A histidine near the end of a helix sits in the middle of this binding site, with a glutamate one turn away and a hydrophobic patch alongside. The target is a CoA-binding domain-containing protein from Salinisphaera, possibly a single domain of it, and the binder is a nanobody.

Target sequence: MPIITDDVTIREILAHVRRIAVVGLSPDPSRPSYAVAKGMMDAGYEIIPVNPNADQILGLKTFSDLKYVTDTINMVTVFRDPKHVPAIVELCIEKGVRNLWLQEGVVHQEAAREAAARGIHVVMDRCMYKEFNRLLG

Starting nanobody: QVQLQESGGGLVQAGGSLRLSCAASGYTFSEYLFAWYRQAPGKEREFVAAITSYGRTFYADSVKGRFTISRDNAKNTVYLQMNSLKPEDTAVYYCAALIMDSTSFRRYWGQGTQVTVSS

Here is the predicted structure of the unmutated complex.
């Protein structure tokens, strides 16, 4: 399975998902991760913040690590240094997460291809909120 | 595994209304996301509206506030209520059914129904 780049498939992914874990979500409202997560929350998505340094973000309980999220996750999105992507992919596989969205500037070709080979729908180097507005908004 | 048949198209004057229906045959209707797409002559097929299996709806900006998508699981039917129609709404309207499983998306298309809006 290749990394996903076509508009029809990206629209379908965004329409199907409900519960999104946001890895690297900052509590700082000036940061892109906060703006994107708030935009998606306002658009009706359920947001699960993941950040080791905060108890609450956007008024939501925040998990220190993705491994501690026990609820079903439809999508993991990543605002982290690309070096962290391989470990996140391993957790997606373990948890049965079917959709992985690597935000703008988060590029790791090898880990993305491994996730895709395991049947994960991977979108890479795109802003989720911009794509939502362009394709569904 | 799903067969789709659109109906309700026709000729209507600008400002008028039409209701499109998409009858689905096959099992597991309640598990599918349904969408309406449209295609005008010489243009690419474009997204109009979608409704998820749990009832969430999405609309293209060009139709928001004028069109309403709904589903009736008892009748295995998806509807598109189109109000305040404009000539630019003229197109063939296609129903799509989509399901995501553990391996891939599966997508099914209907044959389409013509909507023509005269000025």
């Amino acid at each position: 399975m290749p990394i996903i780049t076509d508009d029809v498939t990206i629209r379908e992914i965004l329409a199907h998902v409900r519960r999104i874990a946001v890895v690297g979500l900052s509590p700082d409202p000036s940061r892109p991760s906060y703006a994107v997560a708030k935009g998606m929350m306002d658009a009706g998505y359920e947001i699960i913040p993941v950040n080791p340094n905060a108890d609450q973000i956007l008024g939501l309980k925040t998990f220190s690590d993705l491994k501690y999220v026990t609820d079903t996750i439809n999508m993991v999105t990543v605002f982290r240094d690309p070096k962290h992507v391989p470990a996140i992919v391993e957790l997606c596989i373990e948890k049965g997460v079917r959709n992985l969205w690597l935000q703008e500037g988060v590029v790791h070709q090898e880990a993305a291809r491994e996730a895709a080979a395991r049947g994960i729908h991977v979108v890479m180097d795109r802003c989720m909120y911009k794509e939502f507005n362009r394709l569904l908004g | 595994q799903v067969q789709l048949q659109e109906s309700g198209g026709g000729l209507v004057q600008a400002g008028g209304s039409l209701r499109l229906s998409c009858a689905a045959s096959g099992y597991t209707f309640s598990e599918y996301l349904f969408a309406w797409y449209r295609q005008a002559p010489g243009k690419e097929r474009e997204f109009v509206a979608a409704i998820t299996s749990y009832g969430r709806t999405f609309y293209a900006d060009s139709v928001k506030g004028r069109f309403t998508i709904s589903r009736d699981n008892a009748k295995n039917t998806v509807y598109l209520q189109m109000n305040s129609l404009k000539p630019e709404d003229t197109a063939v309207y296609y129903c799509a059914a989509l399901i995501m499983d553990s391996t891939s998306f599966r997508r099914y298309w209907g044959q389409g129904t013509q909507v023509t809006v005269s000025s």

All structures and effects here come from comparing computed models of the interface, and none is measured. Numbering runs sequentially along each chain, without an antibody scheme. Every mutation is made in the nanobody, and each variant is compared with the current lead, the best design so far.

## Variant 1: Phe58→Met

Phe58, in CDR2, rests against the target's hydrophobic patch of Ala15, Phe132 and Leu136. Replacing it with methionine is expected to hurt badly, and the nanobody can no longer be placed reliably. Methionine is also hydrophobic, so the patch probably favors the ring's broad, rigid shape.

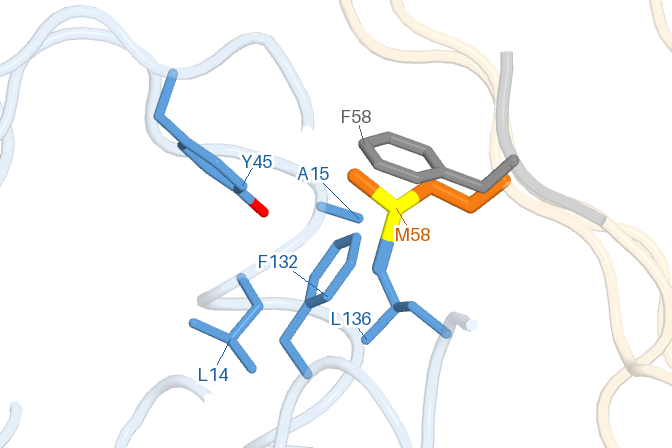
Phe58→Met, with the old side chain in gray, the new one in orange, and target residues including Ala15, Phe132 and Leu136 in blue. Only one of the repeated predictions is pictured each time, with dashes for its possible hydrogen bonds; the text follows the consensus of the predictions, so the two can differ.

## Variant 2: Leu98→Ile

Leu98, in CDR3, lies against target Glu12. Switching to isoleucine is expected to help, and this variant becomes the current lead. Ile98 keeps that contact and reaches target His16, while the nanobody's Arg107 now meets target Val8. The two side chains are isomers, so the benefit likely comes from branching closer to the backbone, which may fit the helix better.

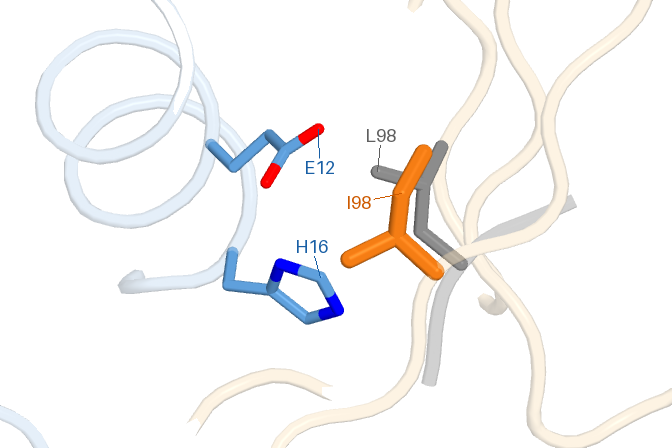
Leu98→Ile beside target Glu12 and His16.

## Variant 3: Ile98→His + Met100→Tyr

Ile98 touches target Glu12 and His16, and its CDR3 neighbor Met100 touches target His16, Asn99 and His121. The pair is expected to make little difference, so the current lead stays. His98 hydrogen-bonds to both of isoleucine's partners, and Tyr100 keeps methionine's contacts. The new bonds may only repay the cost of taking polar groups out of water.

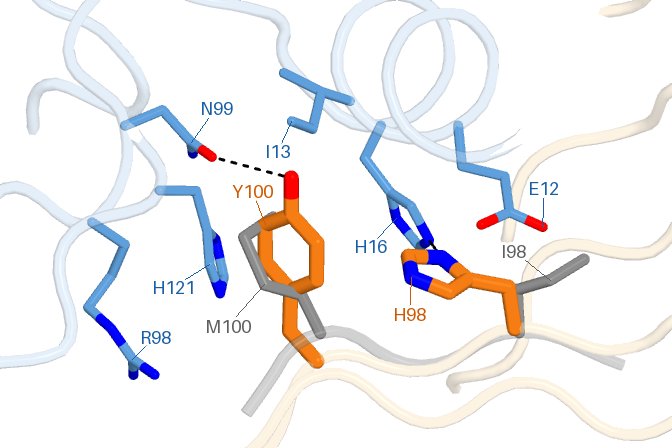
Ile98→His + Met100→Tyr near target Glu12, His16, Asn99 and His121.

## Variant 4: Arg56→Leu

Arg56, in CDR2, hydrogen-bonds to the backbone of target Ala43 and lies along Gly44 and Tyr45. Leucine here is expected to hurt severely, and no dependable binding arrangement emerges. A shorter, nonpolar side chain cannot donate that hydrogen bond, which plausibly accounts for the loss.

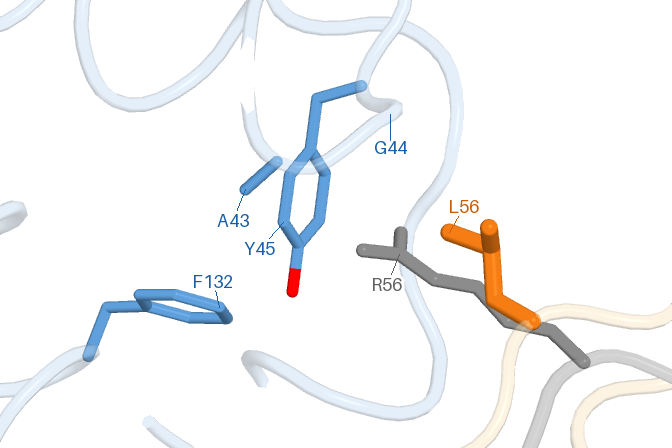
Arg56→Leu next to target Ala43, Gly44 and Tyr45.

## Variant 5: Thr52→Trp + Ile98→Asn

Thr52, in CDR2, just grazes target Ala15, while Ile98 sits against target Glu12 and His16. Together the mutations are expected to hurt greatly, leaving the nanobody's placement uncertain. Tryptophan may crowd the helix, or asparagine may give up useful packing; this variant cannot separate the two.

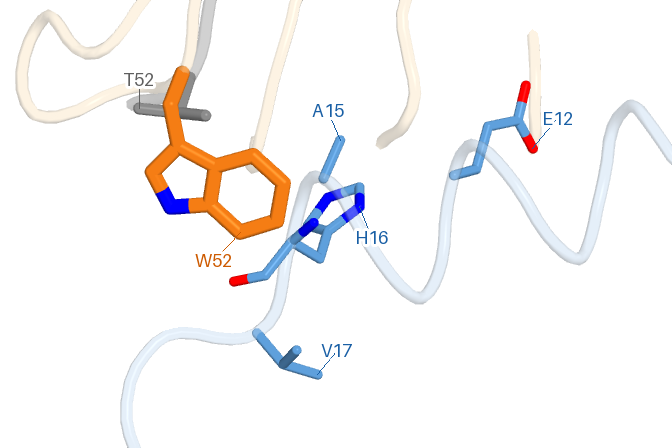
Thr52→Trp, laid onto the earlier design's pose, near target Glu12, Ala15, His16 and Val17.

## Variant 6: Tyr54→Gln + Ser104→Ile

Tyr54, in CDR2, leans on target Arg18, whereas Ser104, in CDR3, has no lasting contact with the target. This combination is expected to hurt. Neither new side chain finds a steady partner. Aromatic rings often pack well against arginine, so losing the ring is the likelier cause, although Ile104 may contribute.

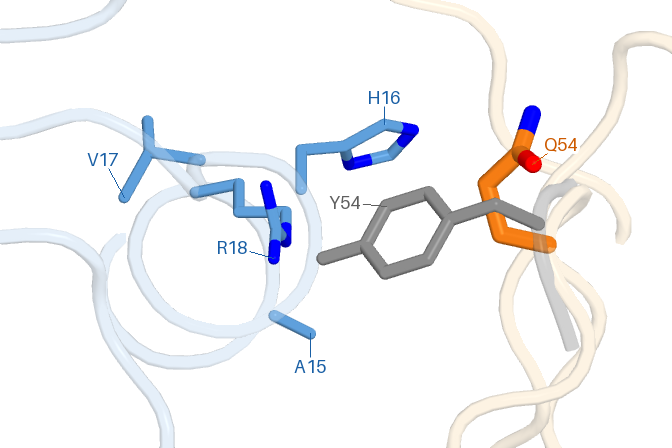
Tyr54→Gln alongside target His16, Val17 and Arg18.

## Variant 7: Tyr54→Val

The same tyrosine, still resting on target Arg18, now changes alone. Valine is expected to hurt a great deal. It only brushes Arg18, and contacts fall away elsewhere: the nanobody's Tyr37, Ile98 and Arg107 let go of target Arg11, His16 and Val8, respectively. Valine seems too short to reach across, and the whole nanobody may shift as a result.

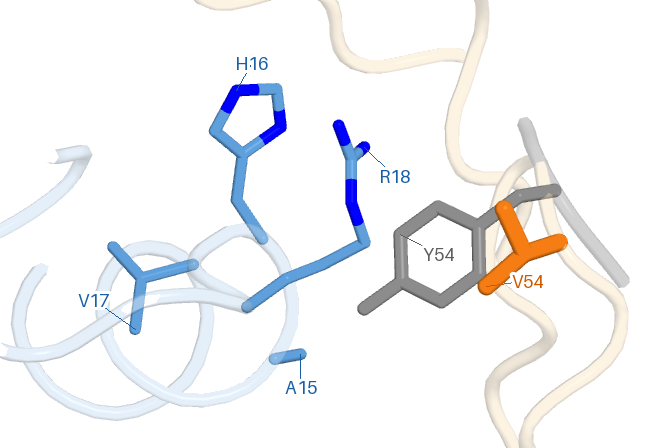
Tyr54→Val facing the target stretch from Ala15 to Arg18.

## Variant 8: Thr52→Pro + Tyr54→Trp

Thr52 skims target Ala15, and Tyr54 lies against target Arg18. Mutating both is expected to help, and both pass into the current lead. Trp54 covers target Val17 as well as Arg18 and hydrogen-bonds to the backbone of His16, while Pro52 makes only glancing contact with Ala15 and His16. Elsewhere, nanobody Leu33 gains target Glu12, and the losses include Phe105's contact with that glutamate and Ile98's with His16.

Tryptophan's larger ring and NH donor offer an appealing explanation, but proline could also help by stiffening the loop, and neither is tested alone.

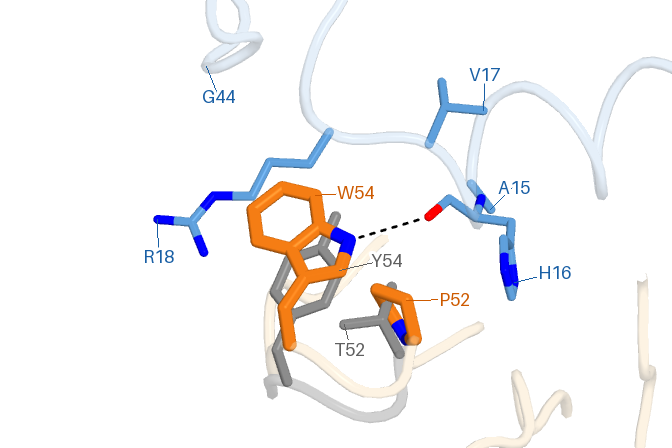
Thr52→Pro + Tyr54→Trp with target Ala15, His16, Val17 and Arg18.

## Variant 9: Thr103→Gly

Thr103, in CDR3, makes only faint contact with target Arg98. Glycine is expected to be about neutral and is not kept. Its backbone hydrogen-bonds to that of target Gly119, and the backbone of nanobody Ser104 bonds to target His121. Added loop flexibility may offset these gains.

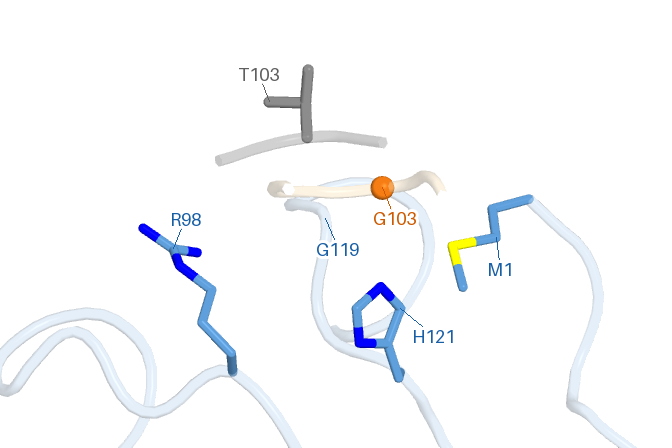
Thr103→Gly near target Arg98, Gly119 and His121.

## Variant 10: Met100→Asn

In the current lead, Met100 nestles among target Ile13, His16 and His121. Asparagine is expected neither to help nor to hurt, so methionine stays. Asn100 loses Ile13 but hydrogen-bonds to target Asn99 and His121, apparently an even trade of hydrophobic contact for polar bonds.

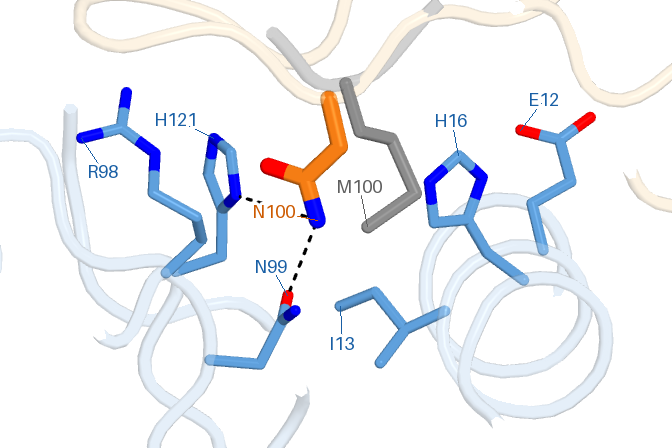
Met100→Asn among target Ile13, His16, Asn99 and His121.

## Variant 11: Phe105→Tyr

Phe105, in CDR3, contacts target Thr9 and His121. Adding a hydroxyl to its ring is expected to help, and Tyr105 joins the current lead. It keeps both contacts and also touches and hydrogen-bonds to target Glu12, although nanobody Arg107 loses a hydrogen bond to Thr9. The likely advantage is that the hydroxyl reaches the carboxylate without sacrificing the ring's packing.

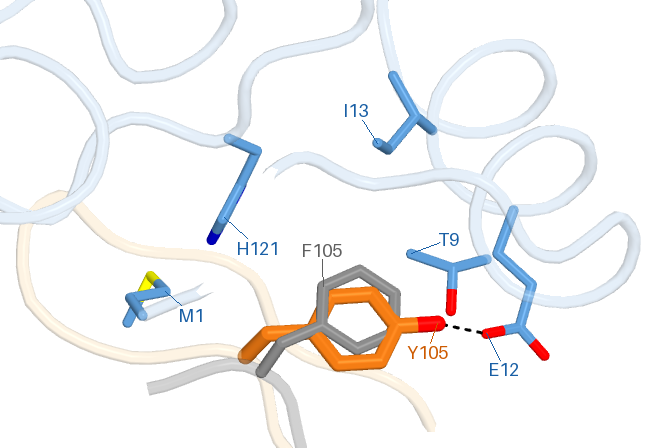
Phe105→Tyr with target Thr9, Glu12 and His121.

## Variant 12: Arg56→Ile + Met100→Lys

Arg56 holds the target segment from Ala43 to Tyr45. Met100 now touches target Glu12, Ile13, His16 and His121, and its backbone bonds to Arg98. The double mutation is expected to hurt severely, with no trustworthy model of the complex. Isoleucine, like leucine earlier, lacks arginine's donors, though a lysine close to target Arg98 could also be unfavorable.

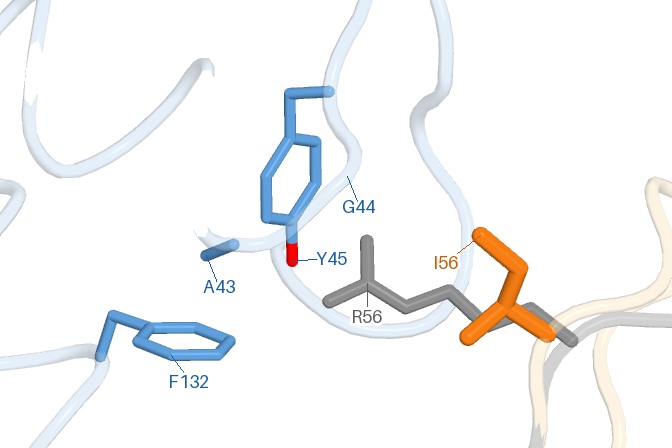
Arg56→Ile, laid onto the earlier design's pose, beside target Ala43, Gly44 and Tyr45.

## Variant 13: Met100→Asn + Ser102→Pro

Met100 bridges the target's helix and His121, while Ser102, also in CDR3, brushes target Arg98, Arg118 and Gly119. No appreciable change is expected, and the current lead stands. Asn100 again bonds to target Asn99 and His121, Pro102 settles against Arg98, and nanobody Phe58 loses touch with target Phe132. Gains and losses appear to cancel.

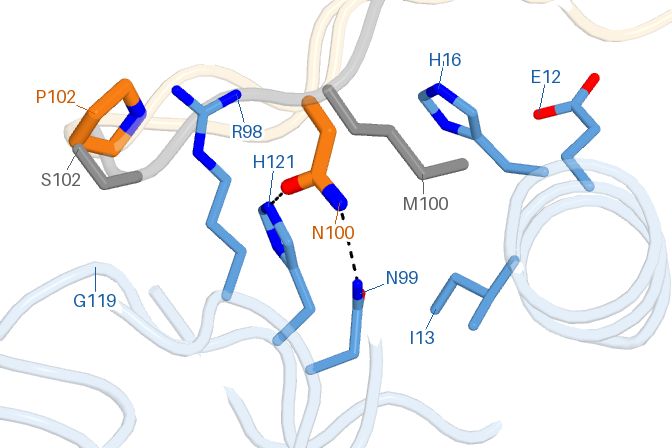
Met100→Asn + Ser102→Pro near target Arg98, Asn99 and His121.

## Variant 14: Pro52→Phe

Pro52 lightly touches target Ala15 and His16. Phenylalanine in its place is expected to hurt badly, and the nanobody finds no well-defined position. As with tryptophan earlier, there may be no room for a large ring: a light contact need not mean an empty pocket.

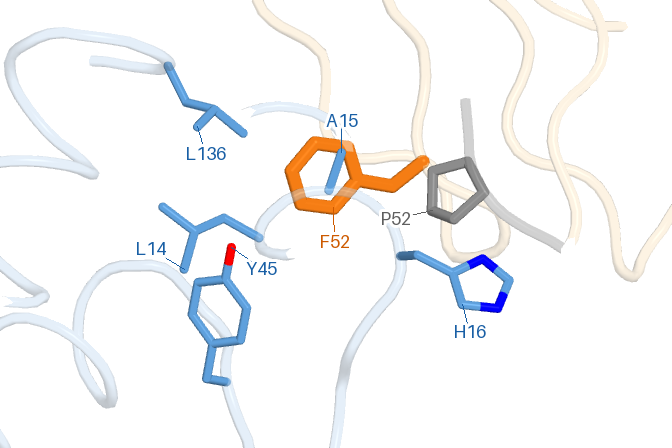
Pro52→Phe with target Ala15, His16, Tyr45 and Leu136.

## Variant 15: Thr28→Asp

Thr28, in CDR1, has no persistent partner on the target. The mutation is expected to leave binding much as it is and is not carried forward. Asp28 has no partner either, so its charge is probably too distant to matter.

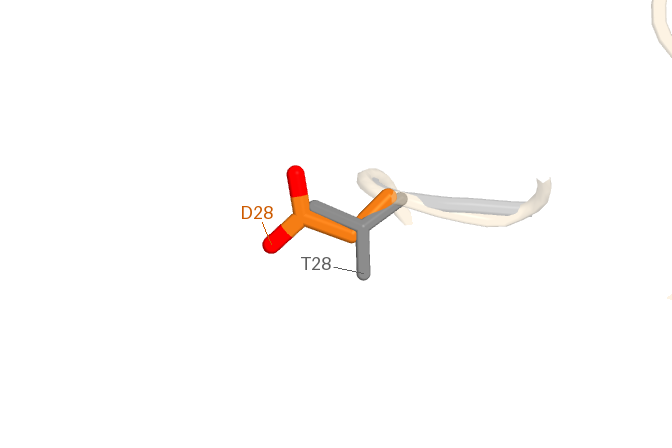
Thr28→Asp, with no target residue close enough to be drawn.

## Variant 16: Trp54→Glu + Asp101→Ala

Trp54 spans target Val17 and Arg18 and bonds to the His16 backbone. Asp101, in CDR3, skirts target Arg98, Gly119 and His121. These mutations are expected to hurt greatly. Glu54 hardly reaches Arg18, Ala101 makes no stable contact, and nanobody Arg56 slips off target Gly44 and Tyr45. An opposite charge near Arg18 seems a poor substitute for a ring, though Ala101 may share the blame.

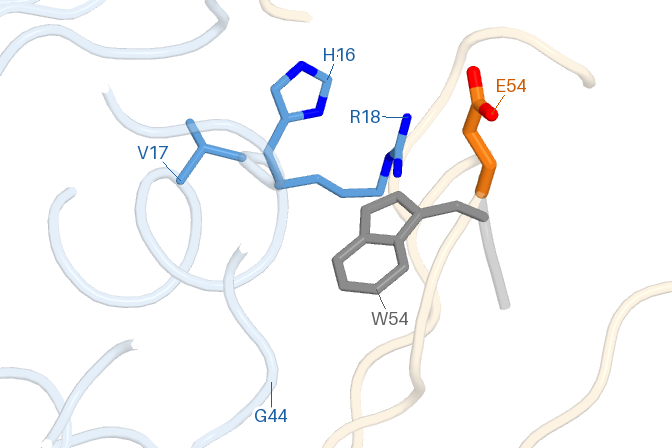
Trp54→Glu near target His16, Val17, Arg18 and Gly44.

## Variant 17: Phe58→Val

Phe58 still covers target Ala15, Phe132 and Leu136. Shrinking it to valine is expected to hurt severely, and the prediction yields no convincing complex. Taken with the methionine variant, this suggests that hydrophobicity alone is not enough here.

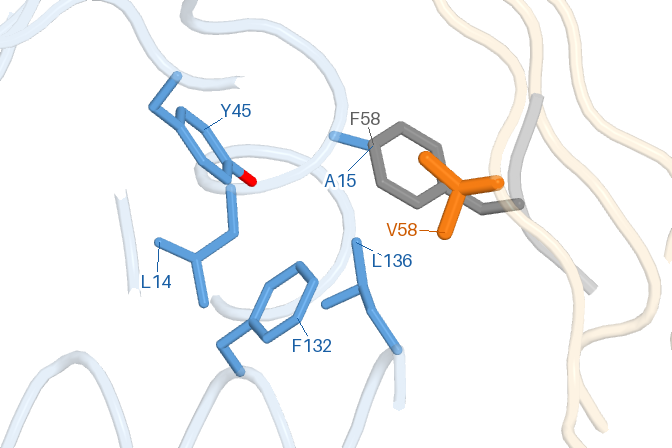
Phe58→Val facing target Ala15, Phe132 and Leu136.

## Variant 18: Arg56→Trp + Phe58→Gly

Arg56 lies along target Ala43 to Tyr45, while Phe58 occupies the adjacent hydrophobic patch. Changing both is expected to hurt a great deal, and the binding geometry becomes uncertain. Glycine removes the ring, and tryptophan lacks arginine's flexible reach and charge. Given the earlier single mutations, either could be enough.

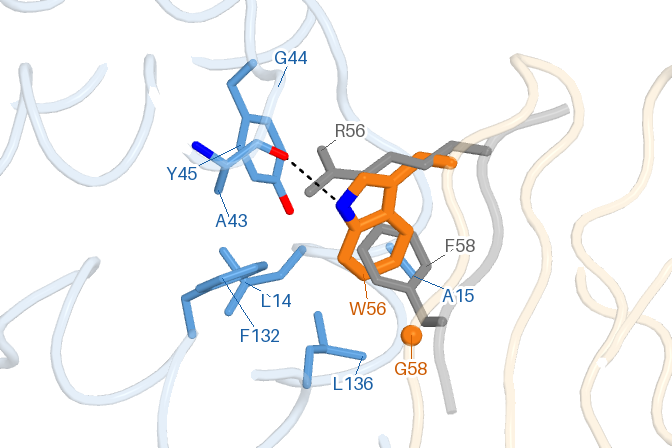
Arg56→Trp + Phe58→Gly with target Ala15, Ala43, Tyr45, Phe132 and Leu136.

## The resulting design

The best design overall is variant 11, carrying Thr52→Pro + Tyr54→Trp + Leu98→Ile + Phe105→Tyr. Together these mutations are expected to help greatly relative to the starting nanobody, and the interface is predicted with confidence.

Final nanobody: QVQLQESGGGLVQAGGSLRLSCAASGYTFSEYLFAWYRQAPGKEREFVAAIPSWGRTFYADSVKGRFTISRDNAKNTVYLQMNSLKPEDTAVYYCAAIIMDSTSYRRYWGQGTQVTVSS

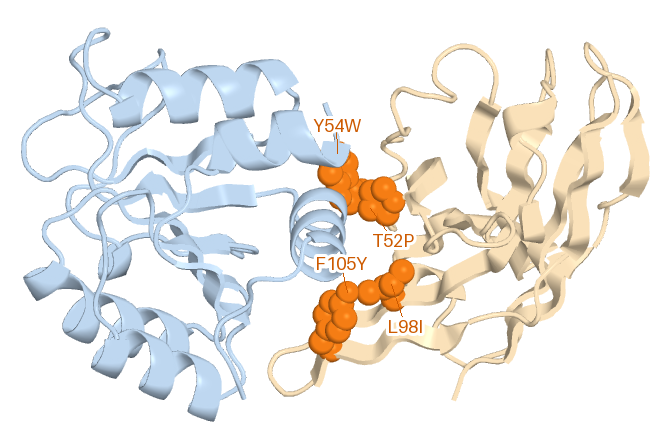
The whole final complex, with the target in pale blue, the nanobody in pale orange, and side chains that differ from the start as orange spheres.

## What this target wants from a binder

In CDR2, the predictions favor phenylalanine at 58 for the target's hydrophobic patch, arginine at 56 to reach the backbone of target Ala43, and an aromatic ring at 54 against target Arg18. The best combination tried pairs Trp54 with the compact Pro52.

In CDR3, they favor isoleucine at 98 and tyrosine at 105. Both meet target Glu12, which also forms a salt bridge with nanobody Arg107 and a hydrogen bond with framework Tyr37. The nanobody's Leu33 and Phe47 add packing, and Lys64 bonds to the backbone of target Gly137, but none of these supporting residues is tested by mutation. Position 100 is more forgiving, accepting asparagine about as well as methionine, and the mutations at 28 and 103 change little.

The predictions argue against bulky rings at 52, nonaromatic residues at 54 or 58, and hydrophobic replacements for Arg56. Extra hydrogen bonds alone often bring no predicted gain; the favored variants that add one also keep an aromatic ring packed against the target.